Nanobody variants against a Flavobacteriaceae Hpt domain

A tyrosine on one of the target's helices offered both an aromatic face and a hydroxyl group to the starting nanobody, which reached it with two loops. The target was an Hpt domain-containing protein from unclassified Flavobacteriaceae, possibly represented by just one domain. All structures and binding outcomes here were computed, and none was measured in an assay.

Target sequence: MDTPNLNYIKELSDGDKKFEEKLLSVLKKEFPLELNSFLNNYQKKDYKKSAEDVHKLKHKISILGLVNGYRVATDFENELKLESDSLYESFMQIINQIKLFLKINPL

Starting nanobody: QVQLQESGGGLVQAGGSLRLSCVASGRTYGLLRMVWFRQAPGKERKFVAAIVLGLTKYAESVKGRFTISRDNAKNTVHLQMNSLKPEDTAVYYCHSNDFLRGANYWGKGTQVTVSS

Predicted structure:
Amino acid sequence: MDTPNLNYIKELSDGDKKFEEKLLSVLKKEFPLELNSFLNNYQKKDYKKSAEDVHKLKHKISILGLVNGYRVATDFENELKLESDSLYESFMQIINQIKLFLKINPL
Amino acid sequence: QVQLQESGGGLVQAGGSLRLSCVASGRTYGLLRMVWFRQAPGKERKFVAAIVLGLTKYAESVKGRFTISRDNAKNTVHLQMNSLKPEDTAVYYCHSNDFLRGANYWGKGTQVTVSS
Repeated sequence: MDTPNLNYIKELSDGDKKFEEKLLSVLKKEFPLELNSFLNNYQKKDYKKSAEDVHKLKHKISILGLVNGYRVATDFENELKLESDSLYESFMQIINQIKLFLKINPL
Repeated sequence: QVQLQESGGGLVQAGGSLRLSCVASGRTYGLLRMVWFRQAPGKERKFVAAIVLGLTKYAESVKGRFTISRDNAKNTVHLQMNSLKPEDTAVYYCHSNDFLRGANYWGKGTQVTVSS
């Protein structure tokens, strides 16, 4: 099962706990801003800008170890560039998992 | 597949500066961590600097002298090397890993030689 975790963040940090904490802090700061941007652009049906937002969000999805989630986000980004959105609900399920994970794991 | 190509090495006198570049080509999406390593003759490859989501990390020996930066539009990472010392002499390698594929990518390296 594809579940958010800190394993990749720990790998990227190479044992440096301070760097790990800074990286998690960046995620907690940027993810809500990028999500809000996506929701605003999607509500306006600006699929091109929505795809740009998904592009940023999928890097956060990846760094939280969501391998399948990253694939879904990539496919959704590509759909949006072609003005299709069939993967929206699948994408938002991934987003909601991350929202919960970041809320439970404070700095 | 991803290919990494370093450039900007050369011969410089102590106290001088060089700017290294690493261009990523191929399927470069998902390369979240970009790293510079260096290898002096007869020594193991050693960490120099990394950049992940704009966050930077440096080996203690280069802090304050080297600056790593990334230009995502050009898929390029740079290493600005100031106040160079003879002990900075090494082949400098660009490295990244593909989280999705579990693959590690290395450039072929660029020689930096600092003369006293």

Numbering runs sequentially along each chain, without an antibody scheme. The nanobody's CDR1 and CDR3 loops met at target Y70, while CDR2 covered target F19, L23 and V26. Each variant was built on the best design so far, called the baseline, and compared with it. Replacements always refer to the binder.

Y29D+G102R altered a CDR1 tyrosine that rested on target Y70 and a CDR3 glycine with no steady contact. The variant was predicted to bind better and became the baseline. D29 formed a backbone hydrogen bond with target Y70, while R102 found no steady partner. The polar contact may have helped, but neither replacement was tried alone.

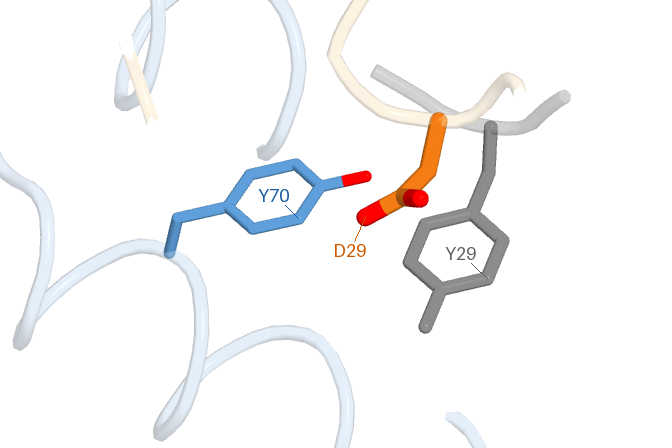
Y29D beside target Y70, with the old side chain gray, the new one orange and target residues blue. Each close-up shows one of several predicted models, with close polar atoms joined by dashes; only those that persist from model to model count as bonds in the text.

L32I changed a CDR1 leucine lying against target Y8 and I63. Predicted binding was about the same, and the baseline stood. Isoleucine kept only the I63 contact, suggesting that the exact shape of this side chain mattered little here.

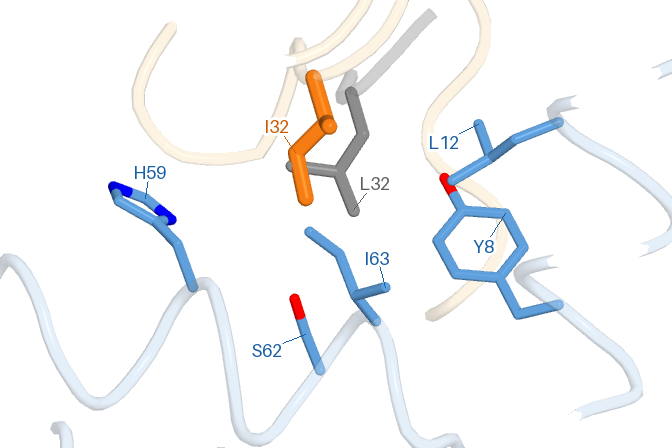
L32I among target Y8, L12, H59, S62 and I63.

G30Q added a side chain at a CDR1 position with no lasting contact. The variant scored level with the baseline and was set aside. Q30 leaned on target Y70 and hydrogen-bonded to it and to S62, but binder D29 lost its backbone bond to Y70. Gain and loss may have cancelled.

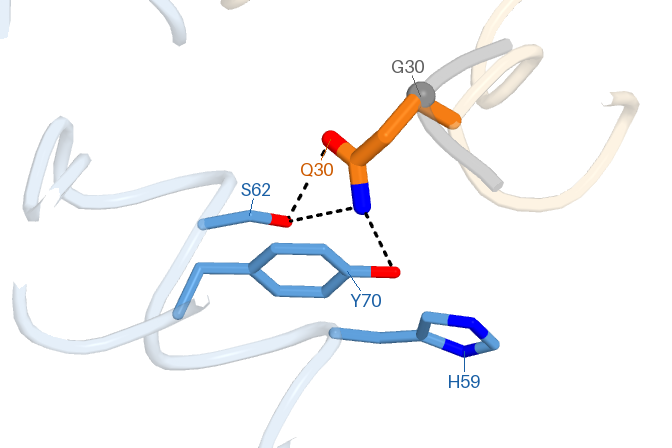
G30Q near target H59, S62 and Y70.

N97G+L100F changed two CDR3 residues, an asparagine that grazed target Y8 and E11 and a leucine resting on target Y70. No real change in affinity was expected, and neither was kept. G97 only brushed target Y8, while F100 spread over target S62, V67 and Y70. Broader contact brought no net benefit in this pair.

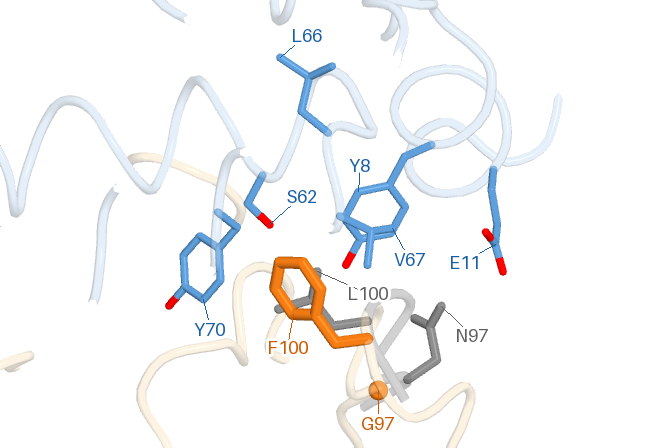
N97G+L100F with target Y8, E11, S62, V67 and Y70.

D29Y+L100E replaced two neighbors of target Y70, one bonded through the backbone and one packed against it. The pair was predicted to diminish binding and was dropped. Y29 scarcely reached the target tyrosine, though E100 still lay against it. The lost hydrogen bond or a carboxylate beside the ring could have been responsible.

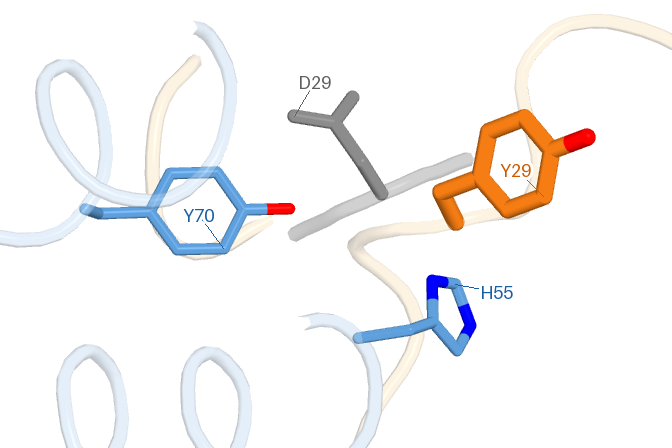
D29Y near target H55 and Y70.

L32N+R33L changed the leucine on target Y8 and I63, along with a CDR1 arginine that lay on target L12 and hydrogen-bonded to the backbone of E11 and L12. Predicted binding held steady, so the baseline remained. L33 kept only the packing. N32, still against target I63, hydrogen-bonded to H59 and S62, and binder L53 gained contact with target V26 and L27. These additions perhaps offset the lost bonds.

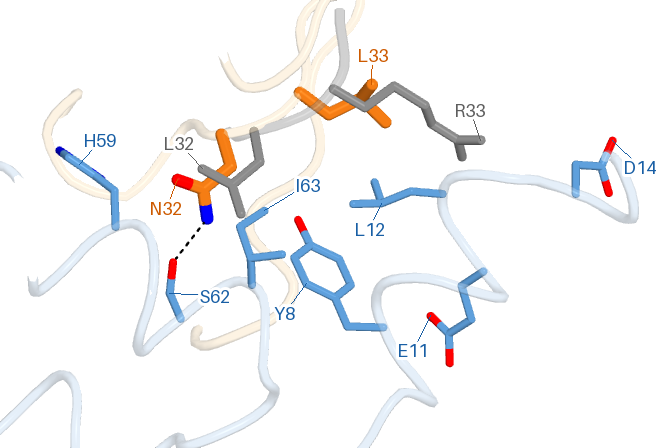
L32N+R33L among target Y8, E11, L12, H59, S62 and I63.

A103E placed a charge at a CDR3 position that had no steady contact. The variant was expected to bind like the baseline and was not retained. The glutamate also found no partner, which probably explained the indifference.

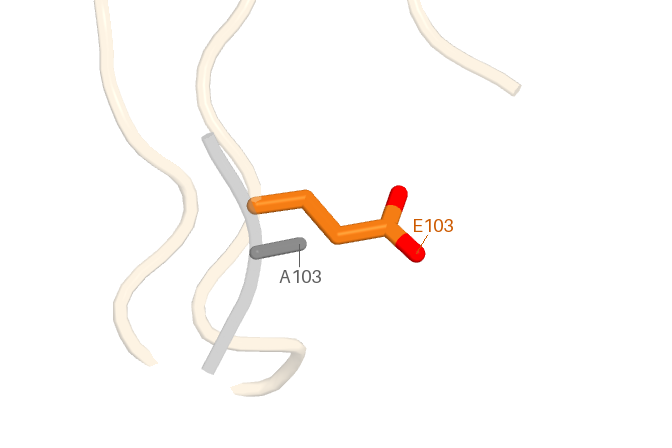
A103E, with no target residue close enough to draw.

L32I+G54H+N97E involved the leucine on target Y8 and I63, a CDR2 glycine without steady contacts, and the asparagine skimming target Y8 and E11. This variant was expected to be a stronger binder, and all three replacements were carried forward. I32 met target H59 and I63, while E97 sat near the like charge of target E11. H54 lay on target V26 and hydrogen-bonded to E30, pairings that suit a flat ring with a hydrogen-bond donor. It was a plausible source of the gain, though not isolated.

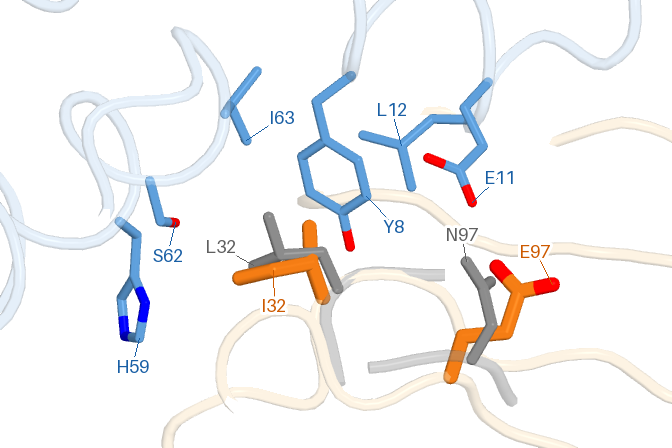
L32I+N97E with target Y8, E11, L12, H59, S62 and I63.

L55Y enlarged a CDR2 leucine nestled among target F19, K22, L23 and V26. It was predicted to bind worse and was discarded. Tyrosine reached target E30 with a hydrogen bond but left L23. Contacts shifted elsewhere too, with binder D29 and R33 losing salt bridges to target K58 and D14, respectively. The larger ring probably unsettled the nanobody's fit.

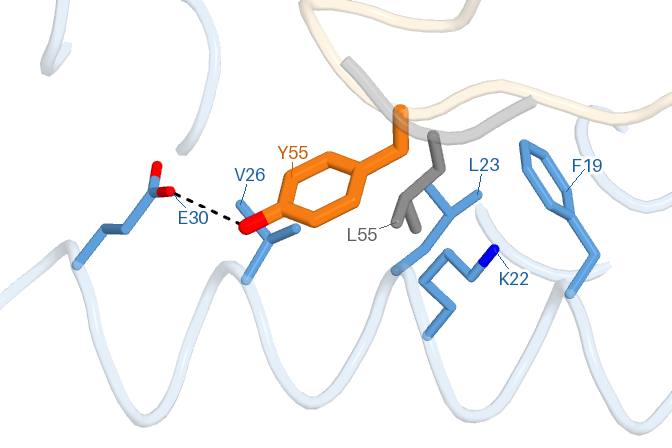
L55Y among target F19, K22, L23, V26 and E30.

R33Q neutralized the arginine, which in this baseline lay on target L12, bonded to the backbone of E11 and L12, and paired with D14. The replacement was expected to reduce affinity and was not kept. Q33 retained only the L12 packing, and binder K57 lost its salt bridge to target D16. Positive charge seemed useful beside this acidic loop, although the earlier pair containing R33L had managed without it.

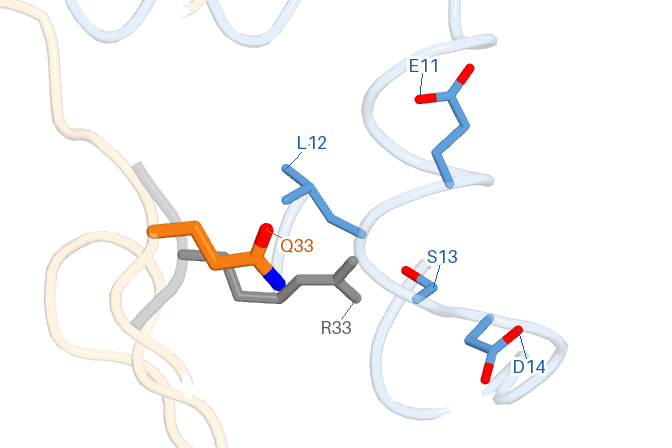
R33Q beside target E11, L12, S13 and D14.

R33K exchanged the same arginine, with its ties to target E11, L12 and D14, for another base. It was predicted to boost binding and entered the baseline. K33 preserved the salt bridge and both contacts with target L12, and binder I32 now reached L12 as well. The slimmer tip of lysine may have supplied the charge while allowing closer packing.

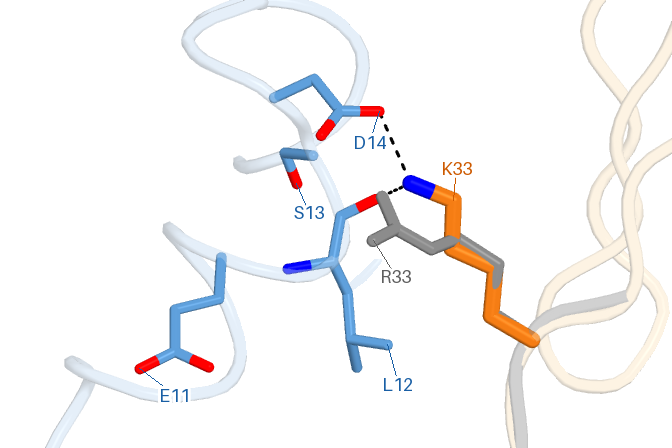
R33K beside target E11, L12, S13 and D14.

D29N+K33L+H54K replaced the aspartate bonded to target Y70, the lysine on target L12 and D14, and the histidine on target V26 and E30. The variant scored far below the baseline and was abandoned. Its position on the target could not be modelled reliably, leaving no new contacts to interpret. Disturbing three polar attachments together may have been too much.

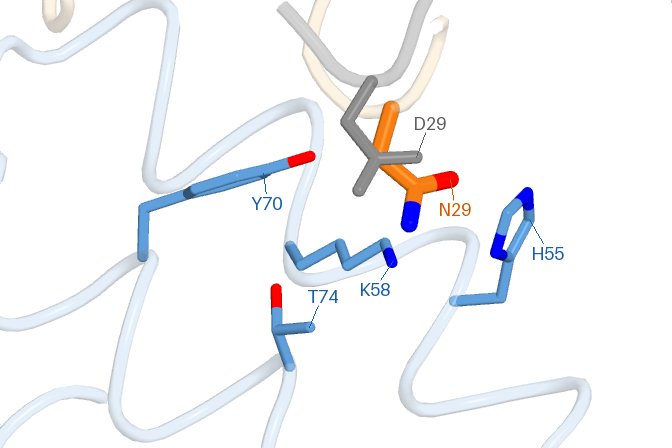
D29N with target H55, K58, Y70 and T74.

G30Y+L53V+L100F changed a glycine just grazing target Y70, a CDR2 leucine on target I63, and the CDR3 leucine on target Y70. A weaker binder was expected, so the baseline stayed. Y30 lay against target Y70 and F100 moved to V67, while V53 hardly reached target L23 and I63. Valine may have been too short for that greasy patch, but the aromatic replacements could also have contributed.

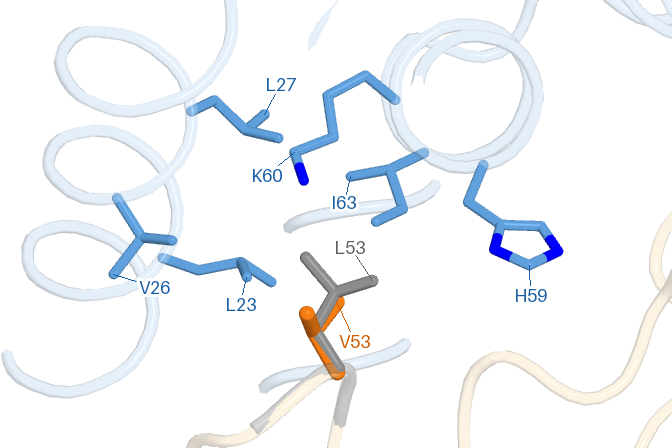
L53V near target L23, V26, L27, H59, K60 and I63.

T56G removed a CDR2 side chain that only brushed target F19. The change was predicted to enhance affinity and was adopted. Glycine was equally peripheral, so its own contacts did not explain the result. Binder I32 gained target Y8 and binder K57 paired with target D14, although binder F99 left target G65. Added backbone freedom may have let the loop settle differently.

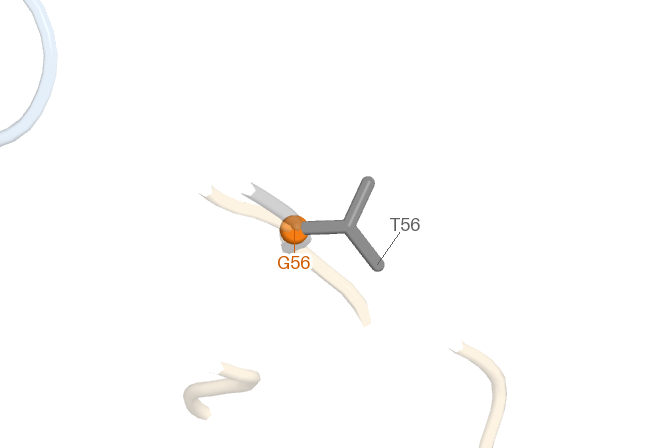
T56G, with no target residue within drawing range.

K33R+H54T replaced the lysine at target L12 and D14 and the histidine at target V26 and E30. The pair was predicted to bind far worse and was rejected. R33 kept only its packing on target L12, T54 barely reached target V26 or E30, and binder K57 lost its bridge to target D14. Arginine had already scored below lysine, and the short threonine probably added to the cost.

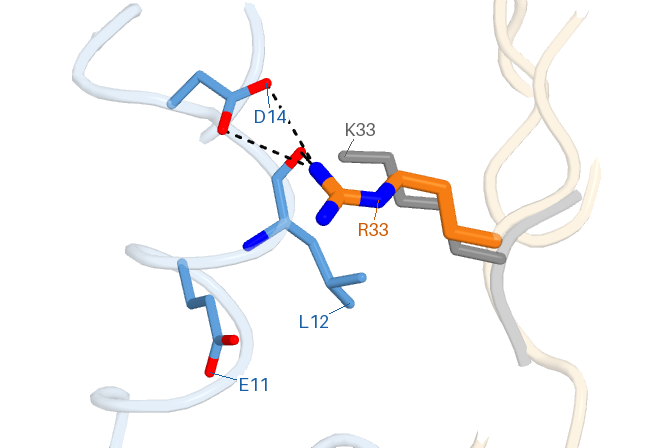
K33R near target E11, L12 and D14.

H54N+G56I changed that same histidine on target V26 and E30, plus the glycine skirting target F19. Predicted affinity fell sharply, and the baseline was unchanged. N54 kept the hydrogen bond to target E30 but lost V26, I56 only grazed target F19, and binder I32 left target Y8 and L12. The missing ring, a stiffer loop, or both could have accounted for the decline.

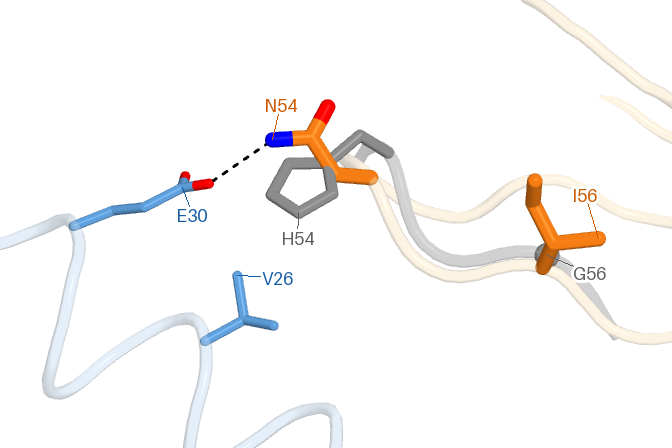
H54N+G56I with target V26 and E30.

K57R+N104Q altered a CDR2 lysine that bonded to the backbone of target S13, paired with D14 and lay on D16 and F19, together with a CDR3 asparagine lacking steady contacts. The variant scored above the baseline and replaced it. R57 gave up the backbone bond but kept the salt bridge and lay across target D14, D16 and F19. Q104 made no steady contact, so the broad arginine tip was the likelier, though unproven, cause.

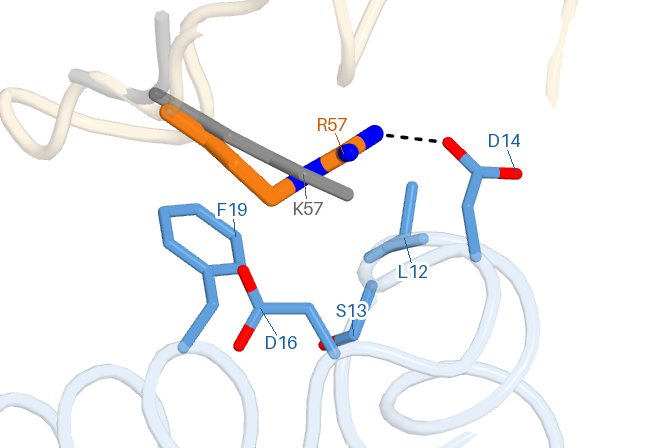
K57R among target L12, S13, D14, D16 and F19.

I32L+E97K replaced the isoleucine on target Y8, L12, S62 and I63 and reversed the charge near target E11. The pair was predicted to diminish binding and was not adopted. K97 scarcely touched target E11, and L32 traded target L12 and S62 for H59. Binder D29 lost its bridge to target K58 and a hydrogen bond to Y70, while binder L100 left target R71. These losses apparently outweighed any relief of repulsion.

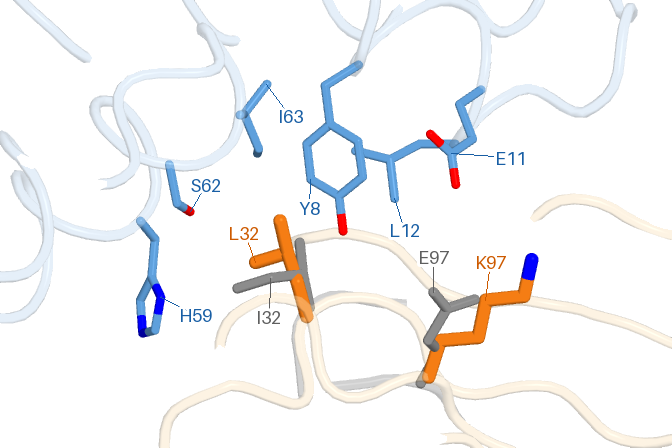
I32L+E97K with target Y8, E11, L12, H59, S62 and I63.

The best design overall carried Y29D+L32I+R33K+G54H+T56G+K57R+N97E+G102R+N104Q. It was predicted to bind far better than the starting nanobody, with a confidently modelled interface.

Final nanobody: QVQLQESGGGLVQAGGSLRLSCVASGRTDGLIKMVWFRQAPGKERKFVAAIVLHLGRYAESVKGRFTISRDNAKNTVHLQMNSLKPEDTAVYYCHSEDFLRRAQYWGKGTQVTVSS

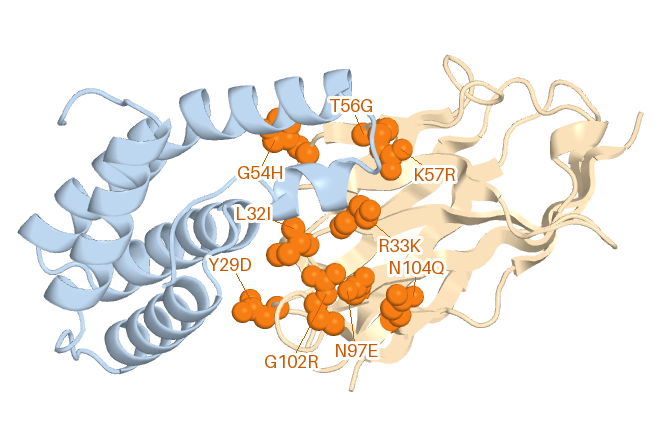
The final complex, with the target pale blue, the binder pale orange and side chains differing from the start as orange spheres.

The predictions favored a hydrophobic center with polar attachments around it. Binder I32, V52, L53 and L55 covered target Y8, L12, F19, L23, V26 and I63, while binder F99 and L100 lay around target Y70. The target's acidic loop at D14 suited lysine at binder position 33 and arginine at 57, and binder R102 ultimately paired with target E11. Histidine at binder 54 served both target V26 and E30, glycine was preferred at 56, and aspartate at 29 engaged target K58 and Y70. Only K33 and G56 were shown to improve predicted binding on their own.

The predictions argued against tyrosine at binder 55 and glutamine at 33. Less certainly, because other replacements accompanied them, they also disfavored shortening L53, giving up H54 or D29, and putting a bulky residue at 56. Extra contacts at binder 30 or 100 brought no predicted gain in the variants tried.